Designing a nanobody against a peptidyl-prolyl isomerase

The target was a peptidyl-prolyl cis-trans isomerase from the FCB group of bacteria, an enzyme that speeds up rotation about the peptide bond preceding proline. Its site combined a cluster of aromatic and aliphatic side chains with several loops and a few charged residues.

Target sequence: MAEVGGPPPVSGDTVTTESGLQYIVVASGDGAAPEQGQVVSVHYTGWFTDGRKFDSSVDRGEPIRFPLGTGRVIPGWDEGVALMKVGDKRRFIIPPALAYGERGHPAGIPPNSTLTFDVELVDVE

Starting nanobody (VHH) sequence: EVQLVESGGGLVQAGGSLRLSCVASGIDITYDLLAWYRQPPGNERDWVATITLLLILYADSVKGRFTVSRDNAKNTLYLQMNSLEPEDTATYYCWDEDVDIWGQGTLVTVSS

Structure prediction before any mutation:
């Protein structure tokens, strides 16, 4: 039996950026906005479009950390997280062009994968 | 200089468990796409599991039995293999996609 199906429903308008990245503002924080190259701490849960969860930092109990805007994550994440402030929660809908492309990845990522993430910016160092 | 070194393979009876390790040196694997592949005797190398910063994926044949993980402080990738079956017999390789480097492989033999 698969995990509980799909991301939980959220309310709000979908914003589409010039790159094709889409997001929905779930909650707004008042904290710091990150700058290029700063290390961010982020909680996330990720799903494929069929509702199957592929990973969650929340399930592990510890946020991930990476230097923002340096290509350490998929392009949709570098763009998307750069728009947030600490305390923000957003749903990102990331088209293949900003993820793993038409080809996907032979290490298990299907072609043309749109990836949905719920993302919380927890901290900026 | 840059290398990945697998260990933990061996002979195990069906239903048993093994934990494979892949220690990286000369590179920091924290942000890389890392994968386990396996090559059964006389066959092609098959994908087993992938871990990145953002996702963990498994081949259907191992889902629920194998768990990939990493310890960034030790620069090490792991594969926990439970409920092993004879069909899991293979040489297991770790791969870092970002630098396109493979380990030498570690042999796992599962006897019936």
């Amino acid at each position: 039996m698969a995990e509980v199906g799909g991301p939980p429903p959220v309310s709000g308008d979908t914003v589409t950026t010039e790159s094709g990245l889409q997001y929905i503002v779930v909650a707004s924080g008042d904290g710091a906005a990150p700058e290029q190259g700063q290390v961010v701490s982020v909680h996330y849960t990720g799903w494929f479009t069929d509702g199957r969860k592929f990973d969650s930092s929340v399930d592990r109990g510890e946020p991930i950390r990476f230097p923002l805007g340096t290509g350490r994550v998929i392009p949709g994440w570098d763009e998307g997280v750069a728009l947030m402030k600490v305390g923000d929660k957003r749903r990102f809908i990331i088209p293949p062009a900003l993820a793993y492309g038409e080809r996907g990845h032979p290490a298990g990522i299907p072609p043309n994968s749109t990836l949905t993430f719920d993302v919380e910016l927890v901290d900026v160092e | 200089e840059v290398q990945l070194v697998e260990s933990g393979g061996g002979l195990v009876q069906a239903g048993g468990s093994l934990r494979l390790s892949c220690v990286a040196s000369g590179i920091d694997i924290t942000y890389d796409l890392l994968a386990w592949y396996r090559q059964p005797p006389g066959n092609e190398r098959d994908w087993v599991a992938t871990i990145t910063l953002l996702l963990i994926l498994y081949a259907d044949s191992v889902k629920g039995r194998f768990t990939v993980s990493r310890d960034n402080a030790k620069n090490t990738l792991y594969l926990q293999m439970n409920s092993l079956e004879p069909e899991d017999t293979a040489t297991y390789y770790c791969w870092d996609e970002d630098v396109d480097i493979w380990g030498q492989g570690t042999l796992v033999t599962v006897s019936s």

Every verdict on binding here came from a prediction, and the structures too were computed rather than measured. Numbering is sequential along each chain and follows no antibody scheme.

In the starting model, the binder's CDR2 laid a hydrophobic stretch, L53 through L57, across the site. Binder Y31 in CDR1 lay against target F66, P67 and R72, while binder L33, W47, T50, W95 and E97 met the target loop carrying H105 and A107. Each mutant was made from the best design so far, which I call the baseline, and compared with it.

The L55→Y mutant looked like a far worse binder than the baseline in the prediction. The CDR2 leucine had rested against target F54, Y100 and I109, with a backbone hydrogen bond to target D55. The tyrosine version could not be placed reliably on the target, so there were no new contacts to inspect, and crowding by the larger ring was only a guess.

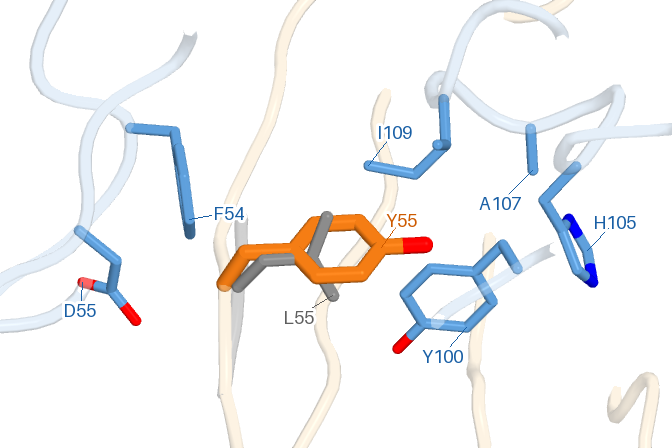
Binder L55→Y near target F54, D55, Y100 and I109, with the old side chain in gray, the new one in orange and target residues in blue. Dashes in these pictures mark polar contacts in a single prediction; the text counts only contacts that most of the models share.

It seemed that L33→F, in CDR1, left predicted affinity for the target higher. Leucine had touched only target H105, whereas phenylalanine also reached A107 and I109, although binder T50 gave up its packing against A107. The broader ring probably covered this loop more fully. The edit was carried into the baseline.

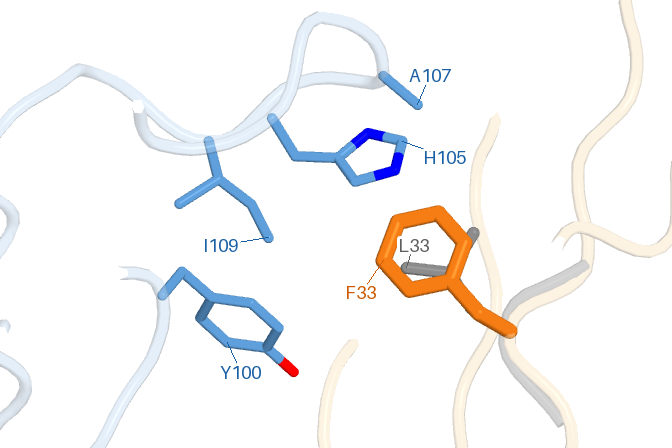
Binder L33→F with target Y100, H105, A107 and I109.

Introducing Y31→I in CDR1 gave a large decline in predicted binding. Tyrosine had spanned target F66, P67 and R72, and isoleucine kept only R72. Binder D32 gained a salt bridge to that arginine, but binder E97 lost its hydrogen bond and packing with target H105. The new charge pair apparently could not make up for those losses, and a short, branched side chain seemed a poor substitute for a ring beside phenylalanine and proline.

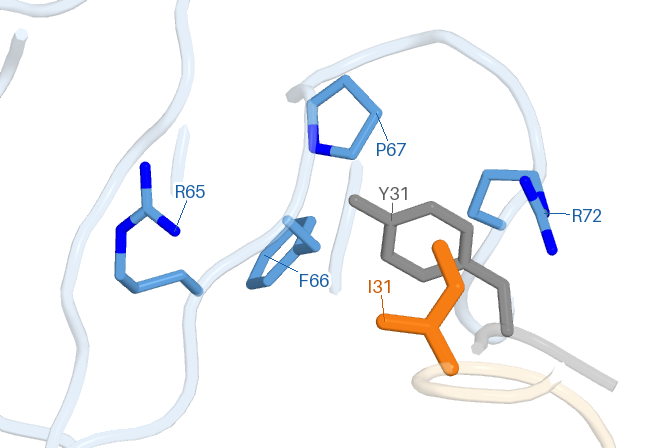
Binder Y31→I beside target F66, P67 and R72.

After L57→Y, in CDR2, the binder was predicted to hold the target much more loosely than the baseline did. Tyrosine kept the leucine's contacts with target F48 and G108 but lost I109. Elsewhere, binder L54 left target F117, binder L55 left target Y100, and binder E97 lost its hydrogen bond to target H105, though binder F33 gained target Y100. Such scattered changes suggested that the larger residue had nudged its neighbors out of position.

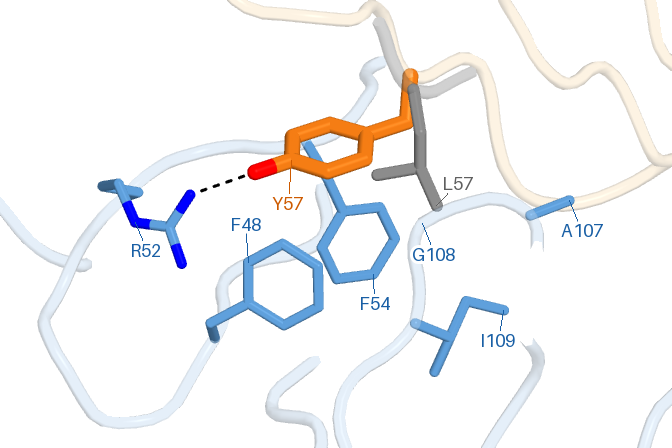
Binder L57→Y with target F48, G108 and I109.

Binding was computed for F33→A, which hurt it badly. Phenylalanine had covered target H105, A107 and I109, and with alanine no dependable bound arrangement emerged. A methyl group presumably offered that loop too little surface.

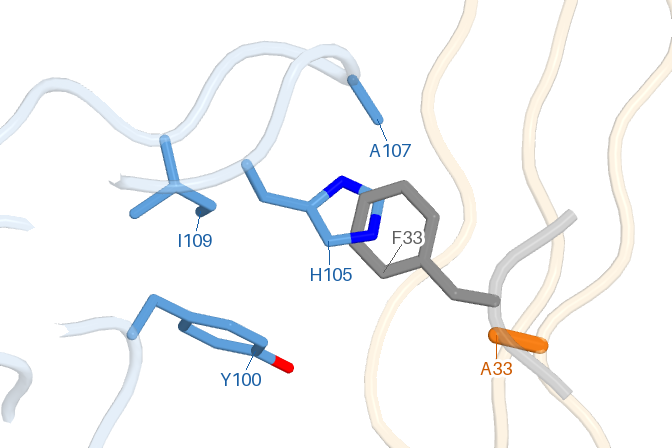
Binder F33→A near target Y100, H105, A107 and I109.

The L55→I mutant looked like neither a better nor a worse binder than the baseline when modelled. Isoleucine stayed against target F54 and Y100, lost I109 and made a backbone hydrogen bond to D55, while binder F33 picked up target Y100. Changing the branching at the same size seemed an even trade, and the baseline kept leucine.

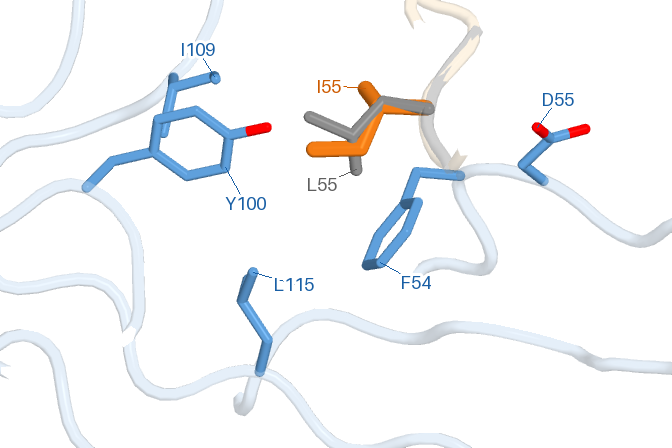
Binder L55→I among target F54, D55, Y100 and I109.

L55→V appeared to leave predicted affinity lower. Of the leucine's target partners, valine retained F54 and lost both Y100 and I109. The backbone bond to target D55 and the contact between binder F33 and target Y100 appeared just as they had with isoleucine, which pointed to valine's shorter reach as the likely cost.

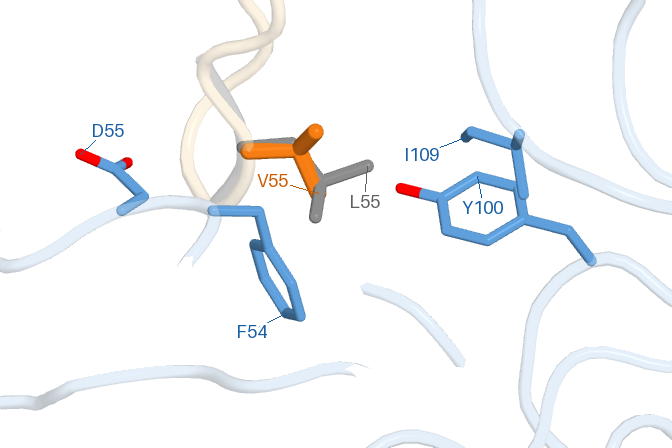
Binder L55→V with target F54, D55, Y100 and I109.

Introducing L55→Y, this time on the baseline carrying F33, brought a steep decline in computed binding. Tyrosine touched target F54, Y100 and I109 as leucine had, and added a hydrogen bond to Y100, while binder L54 gained a backbone hydrogen bond to target Y44. However, binder F33 lost target I109, and binder E97 lost its hydrogen bond to target H105. The rigid ring may have fitted only at the expense of other parts of the interface, so extra hydrogen bonds alone were a poor guide.

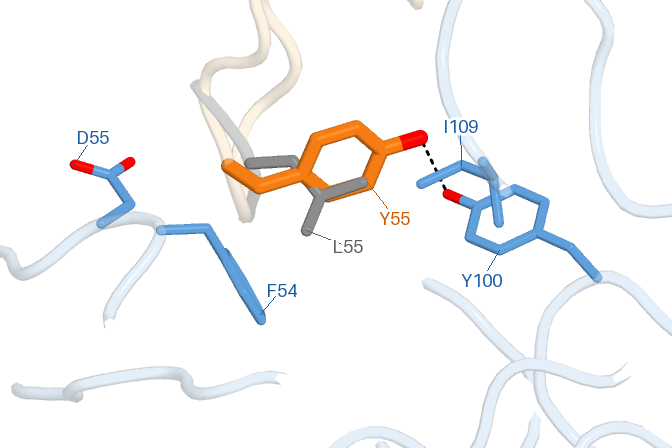
Binder L55→Y beside target F54, D55, Y100 and I109.

After L55→K, the binder was expected to grip the target far more loosely than the baseline. No trustworthy complex was available to compare with the leucine's seat on target F54, Y100 and I109. Burying a charge among largely nonpolar side chains is generally costly, which was a plausible explanation here.

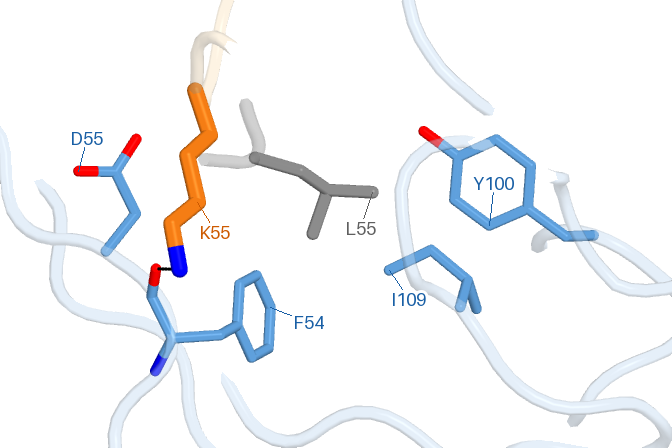
Binder L55→K near target F54, D55, Y100 and I109.

Binding was modelled for L54→P in CDR2, and the edit hurt it. Leucine had nestled among target V73, I74, W77 and F117, while proline reached only W77 and F117. Next door, binder L53 lost its backbone hydrogen bond to target Y44 and its contact with target F66, although binder I56 gained a backbone bond to target D55 and contact with target R60. Proline's compact ring probably both underfilled the pocket and altered the course of the loop.

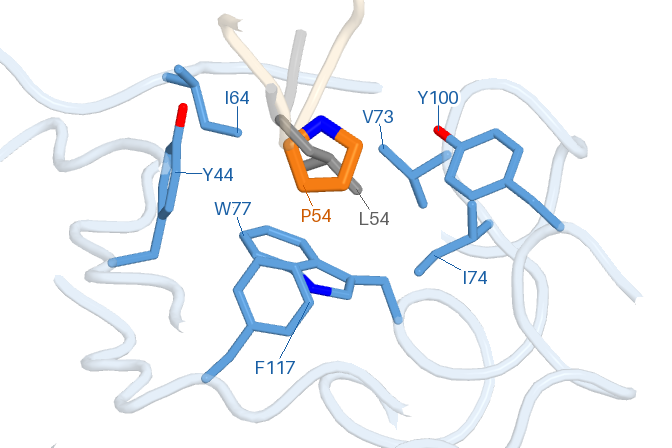
Binder L54→P among target Y44, V73, I74, W77 and F117.

The L55→M mutant looked like a better binder than the baseline in the prediction. Methionine preserved the leucine's contacts with target F54, Y100 and I109 and extended to F48. A long, flexible, uncharged chain seemed to suit this space, offering more reach than valine without the bulk of tyrosine or the charge of lysine. M55 joined F33 in the baseline.

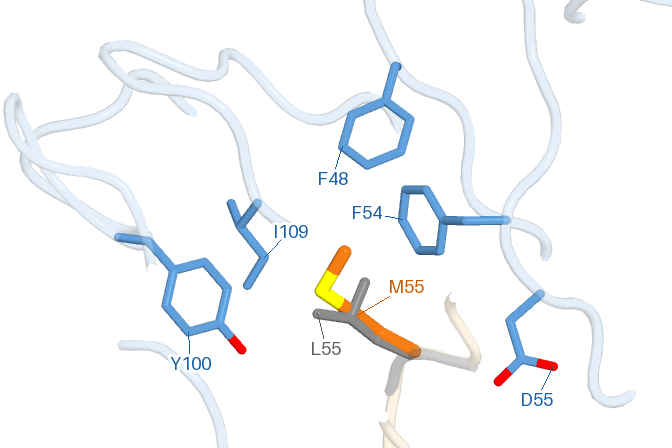
Binder L55→M with target F48, F54, Y100 and I109.

It seemed that E97→F, in CDR3, left computed affinity lower. Glutamate had both touched target H105 and formed a hydrogen bond with it. Phenylalanine remained in contact but could not supply that bond, suggesting that a polar partner for the histidine was worth more here than added hydrophobic surface.

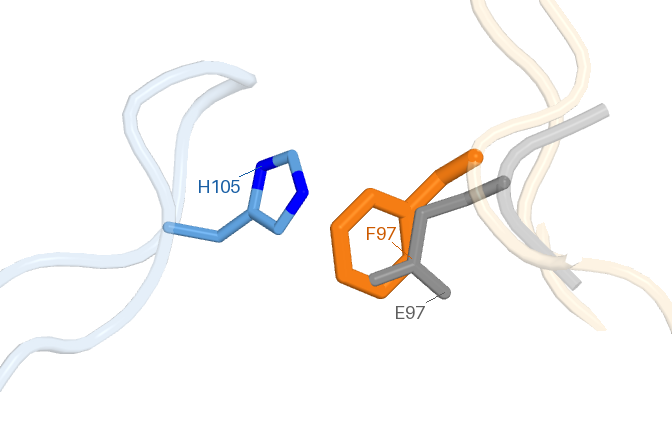
Binder E97→F beside target H105.

Introducing L54→R produced a large drop in predicted binding. Arginine kept the leucine's contacts with target V73, I74 and W77, exchanged F117 for Y44, and formed a hydrogen bond to Y100. That bond probably did not repay the cost of pulling a large charged group out of water and into a hydrophobic pocket.

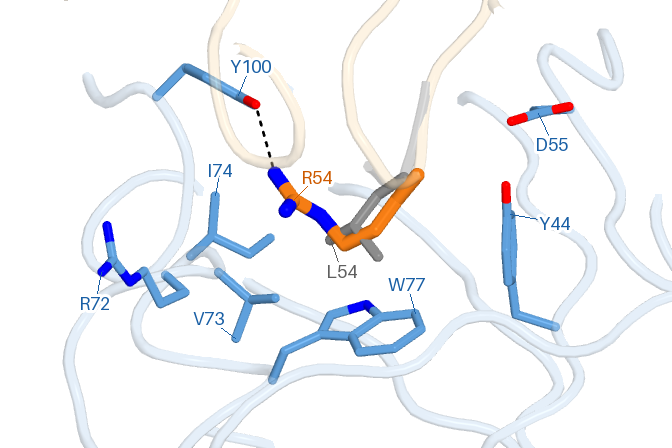
Binder L54→R among target Y44, V73, I74, W77 and Y100.

After L54→F, the modelled binder held on about as tightly as the baseline. The ring retained target V73, I74, W77 and F117 and added Y44, while binder M55 lost touch with target F48. The pocket apparently had room for a larger nonpolar residue, with the gain perhaps offset next door. Leucine stayed in the baseline.

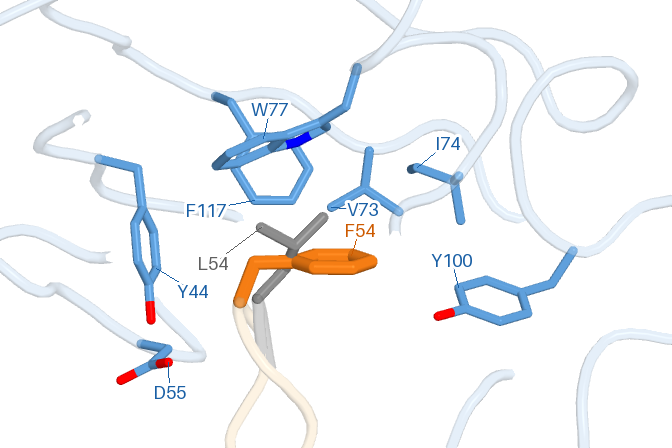
Binder L54→F with target Y44, V73, I74, W77 and F117.

Binding was predicted for F33→S, which hurt it severely. With the ring that by now lay against target Y100, H105, A107 and I109 removed, the binder's placement became uncertain. Serine fared like alanine, supporting the inference that this position needed a large side chain.

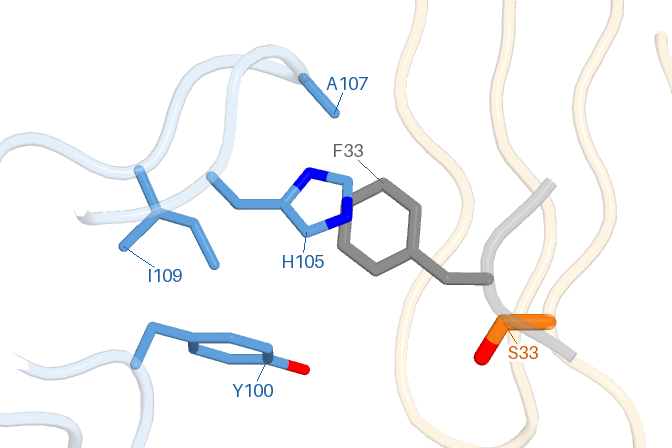
Binder F33→S near target Y100, H105, A107 and I109.

The I56→R mutant, altered in CDR2, was predicted to be a better binder than the baseline. Isoleucine had simply leaned on target D55. Arginine kept that contact, formed a salt bridge with the aspartate and also touched target R60. Pairing with the acid apparently outweighed having the positive charge of R60 nearby, and R56 entered the baseline alongside F33 and M55.

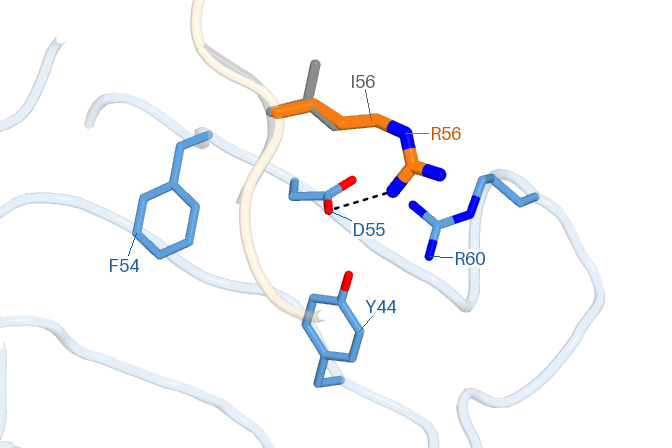
Binder I56→R beside target D55 and R60.

R56→W appeared to leave predicted affinity far lower. Tryptophan still touched target D55 and R60 and removed the like-charge pairing, but the salt bridge was gone. This suggested that arginine's value lay in its charge, although a poor fit of the bulky indole may have contributed too.

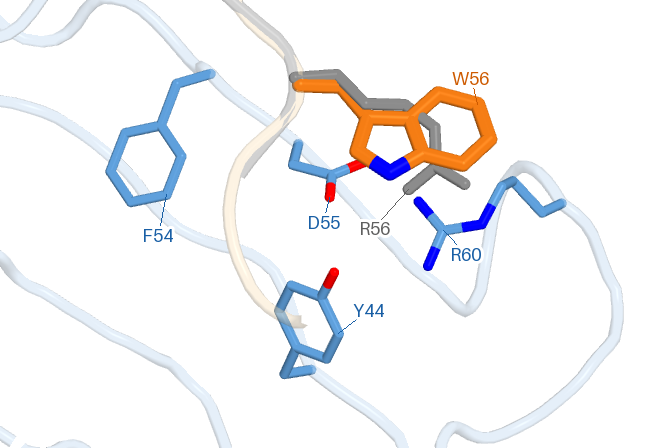
Binder R56→W with target D55 and R60.

Introducing L54→D gave a decline in modelled binding. Aspartate kept target W77 and F117 and gained Y44 but lost V73 and I74, while binder R56 added a backbone hydrogen bond to target D55. A short, charged side chain was presumably a poor match for the nonpolar lining that leucine had covered.

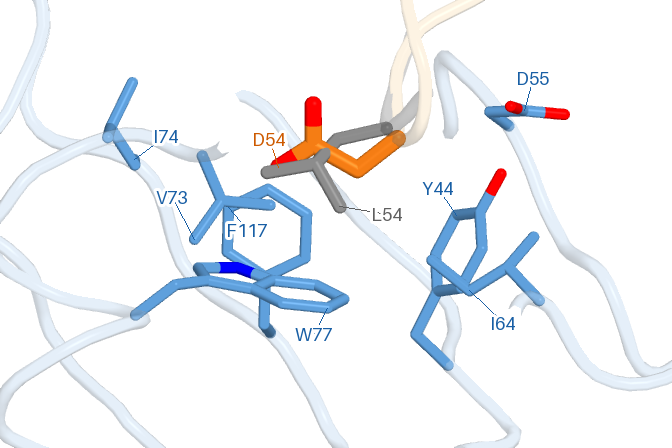
Binder L54→D among target Y44, V73, I74, W77 and F117.

After L54→I, the binder was predicted to hold the target about as firmly as the baseline did. Isoleucine lost target V73 but maintained I74, W77 and F117. As with phenylalanine, sufficient hydrophobic bulk seemed to matter more than exact shape, and leucine was retained.

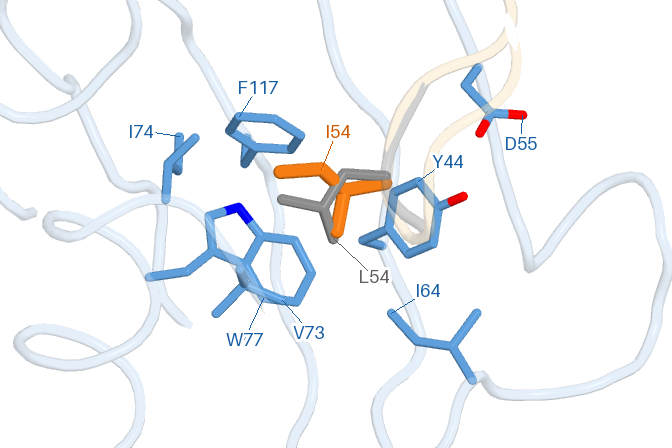
Binder L54→I with target V73, I74, W77 and F117.

The best design overall carried L33→F, L55→M and I56→R. It was predicted to bind far better than the starting nanobody, and its interface was modelled with confidence.

Final sequence: EVQLVESGGGLVQAGGSLRLSCVASGIDITYDFLAWYRQPPGNERDWVATITLLMRLYADSVKGRFTVSRDNAKNTLYLQMNSLEPEDTATYYCWDEDVDIWGQGTLVTVSS

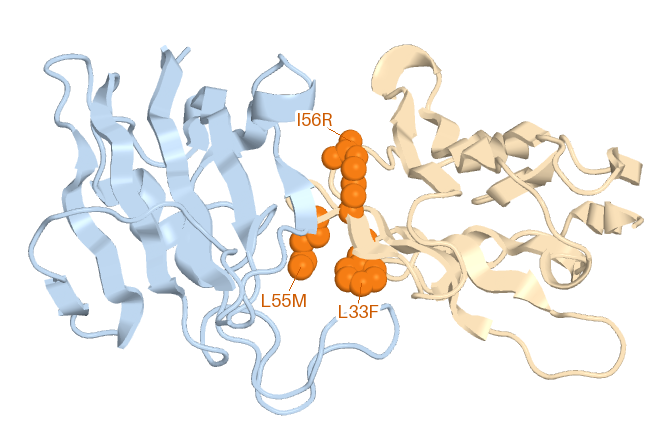
The whole final complex, with the target in pale blue, the binder in pale orange and the changed binder side chains F33, M55 and R56 as orange spheres.

For this target, the predictions favored a hydrophobic CDR2 with a charge placed where it had a partner. Binder position 54 needed a sizeable nonpolar side chain for the pocket around target I74, W77 and F117, with leucine, isoleucine and phenylalanine about equal and proline, aspartate and especially arginine worse. Binder position 55 did best with methionine against target F48, F54, Y100 and I109, followed by leucine or isoleucine, while valine was worse and tyrosine and lysine much worse. Binder position 56 favored arginine opposite target D55 over isoleucine or tryptophan, and position 57 strongly preferred leucine to tyrosine.

Around that core, the predictions favored aromatic rings in CDR1, with binder Y31 against target F66, P67 and R72 and binder F33 across the target's H105 loop, plus a hydrogen-bonding glutamate at binder position 97. Binder W47, T50, L53 and W95 also made contact but were never varied, so their preferences remained unknown. The things to avoid were shrinking the CDR1 rings, putting charge into the hydrophobic contacts at binder positions 54 and 55, and placing bulky aromatics at binder positions 55 through 57 or 97.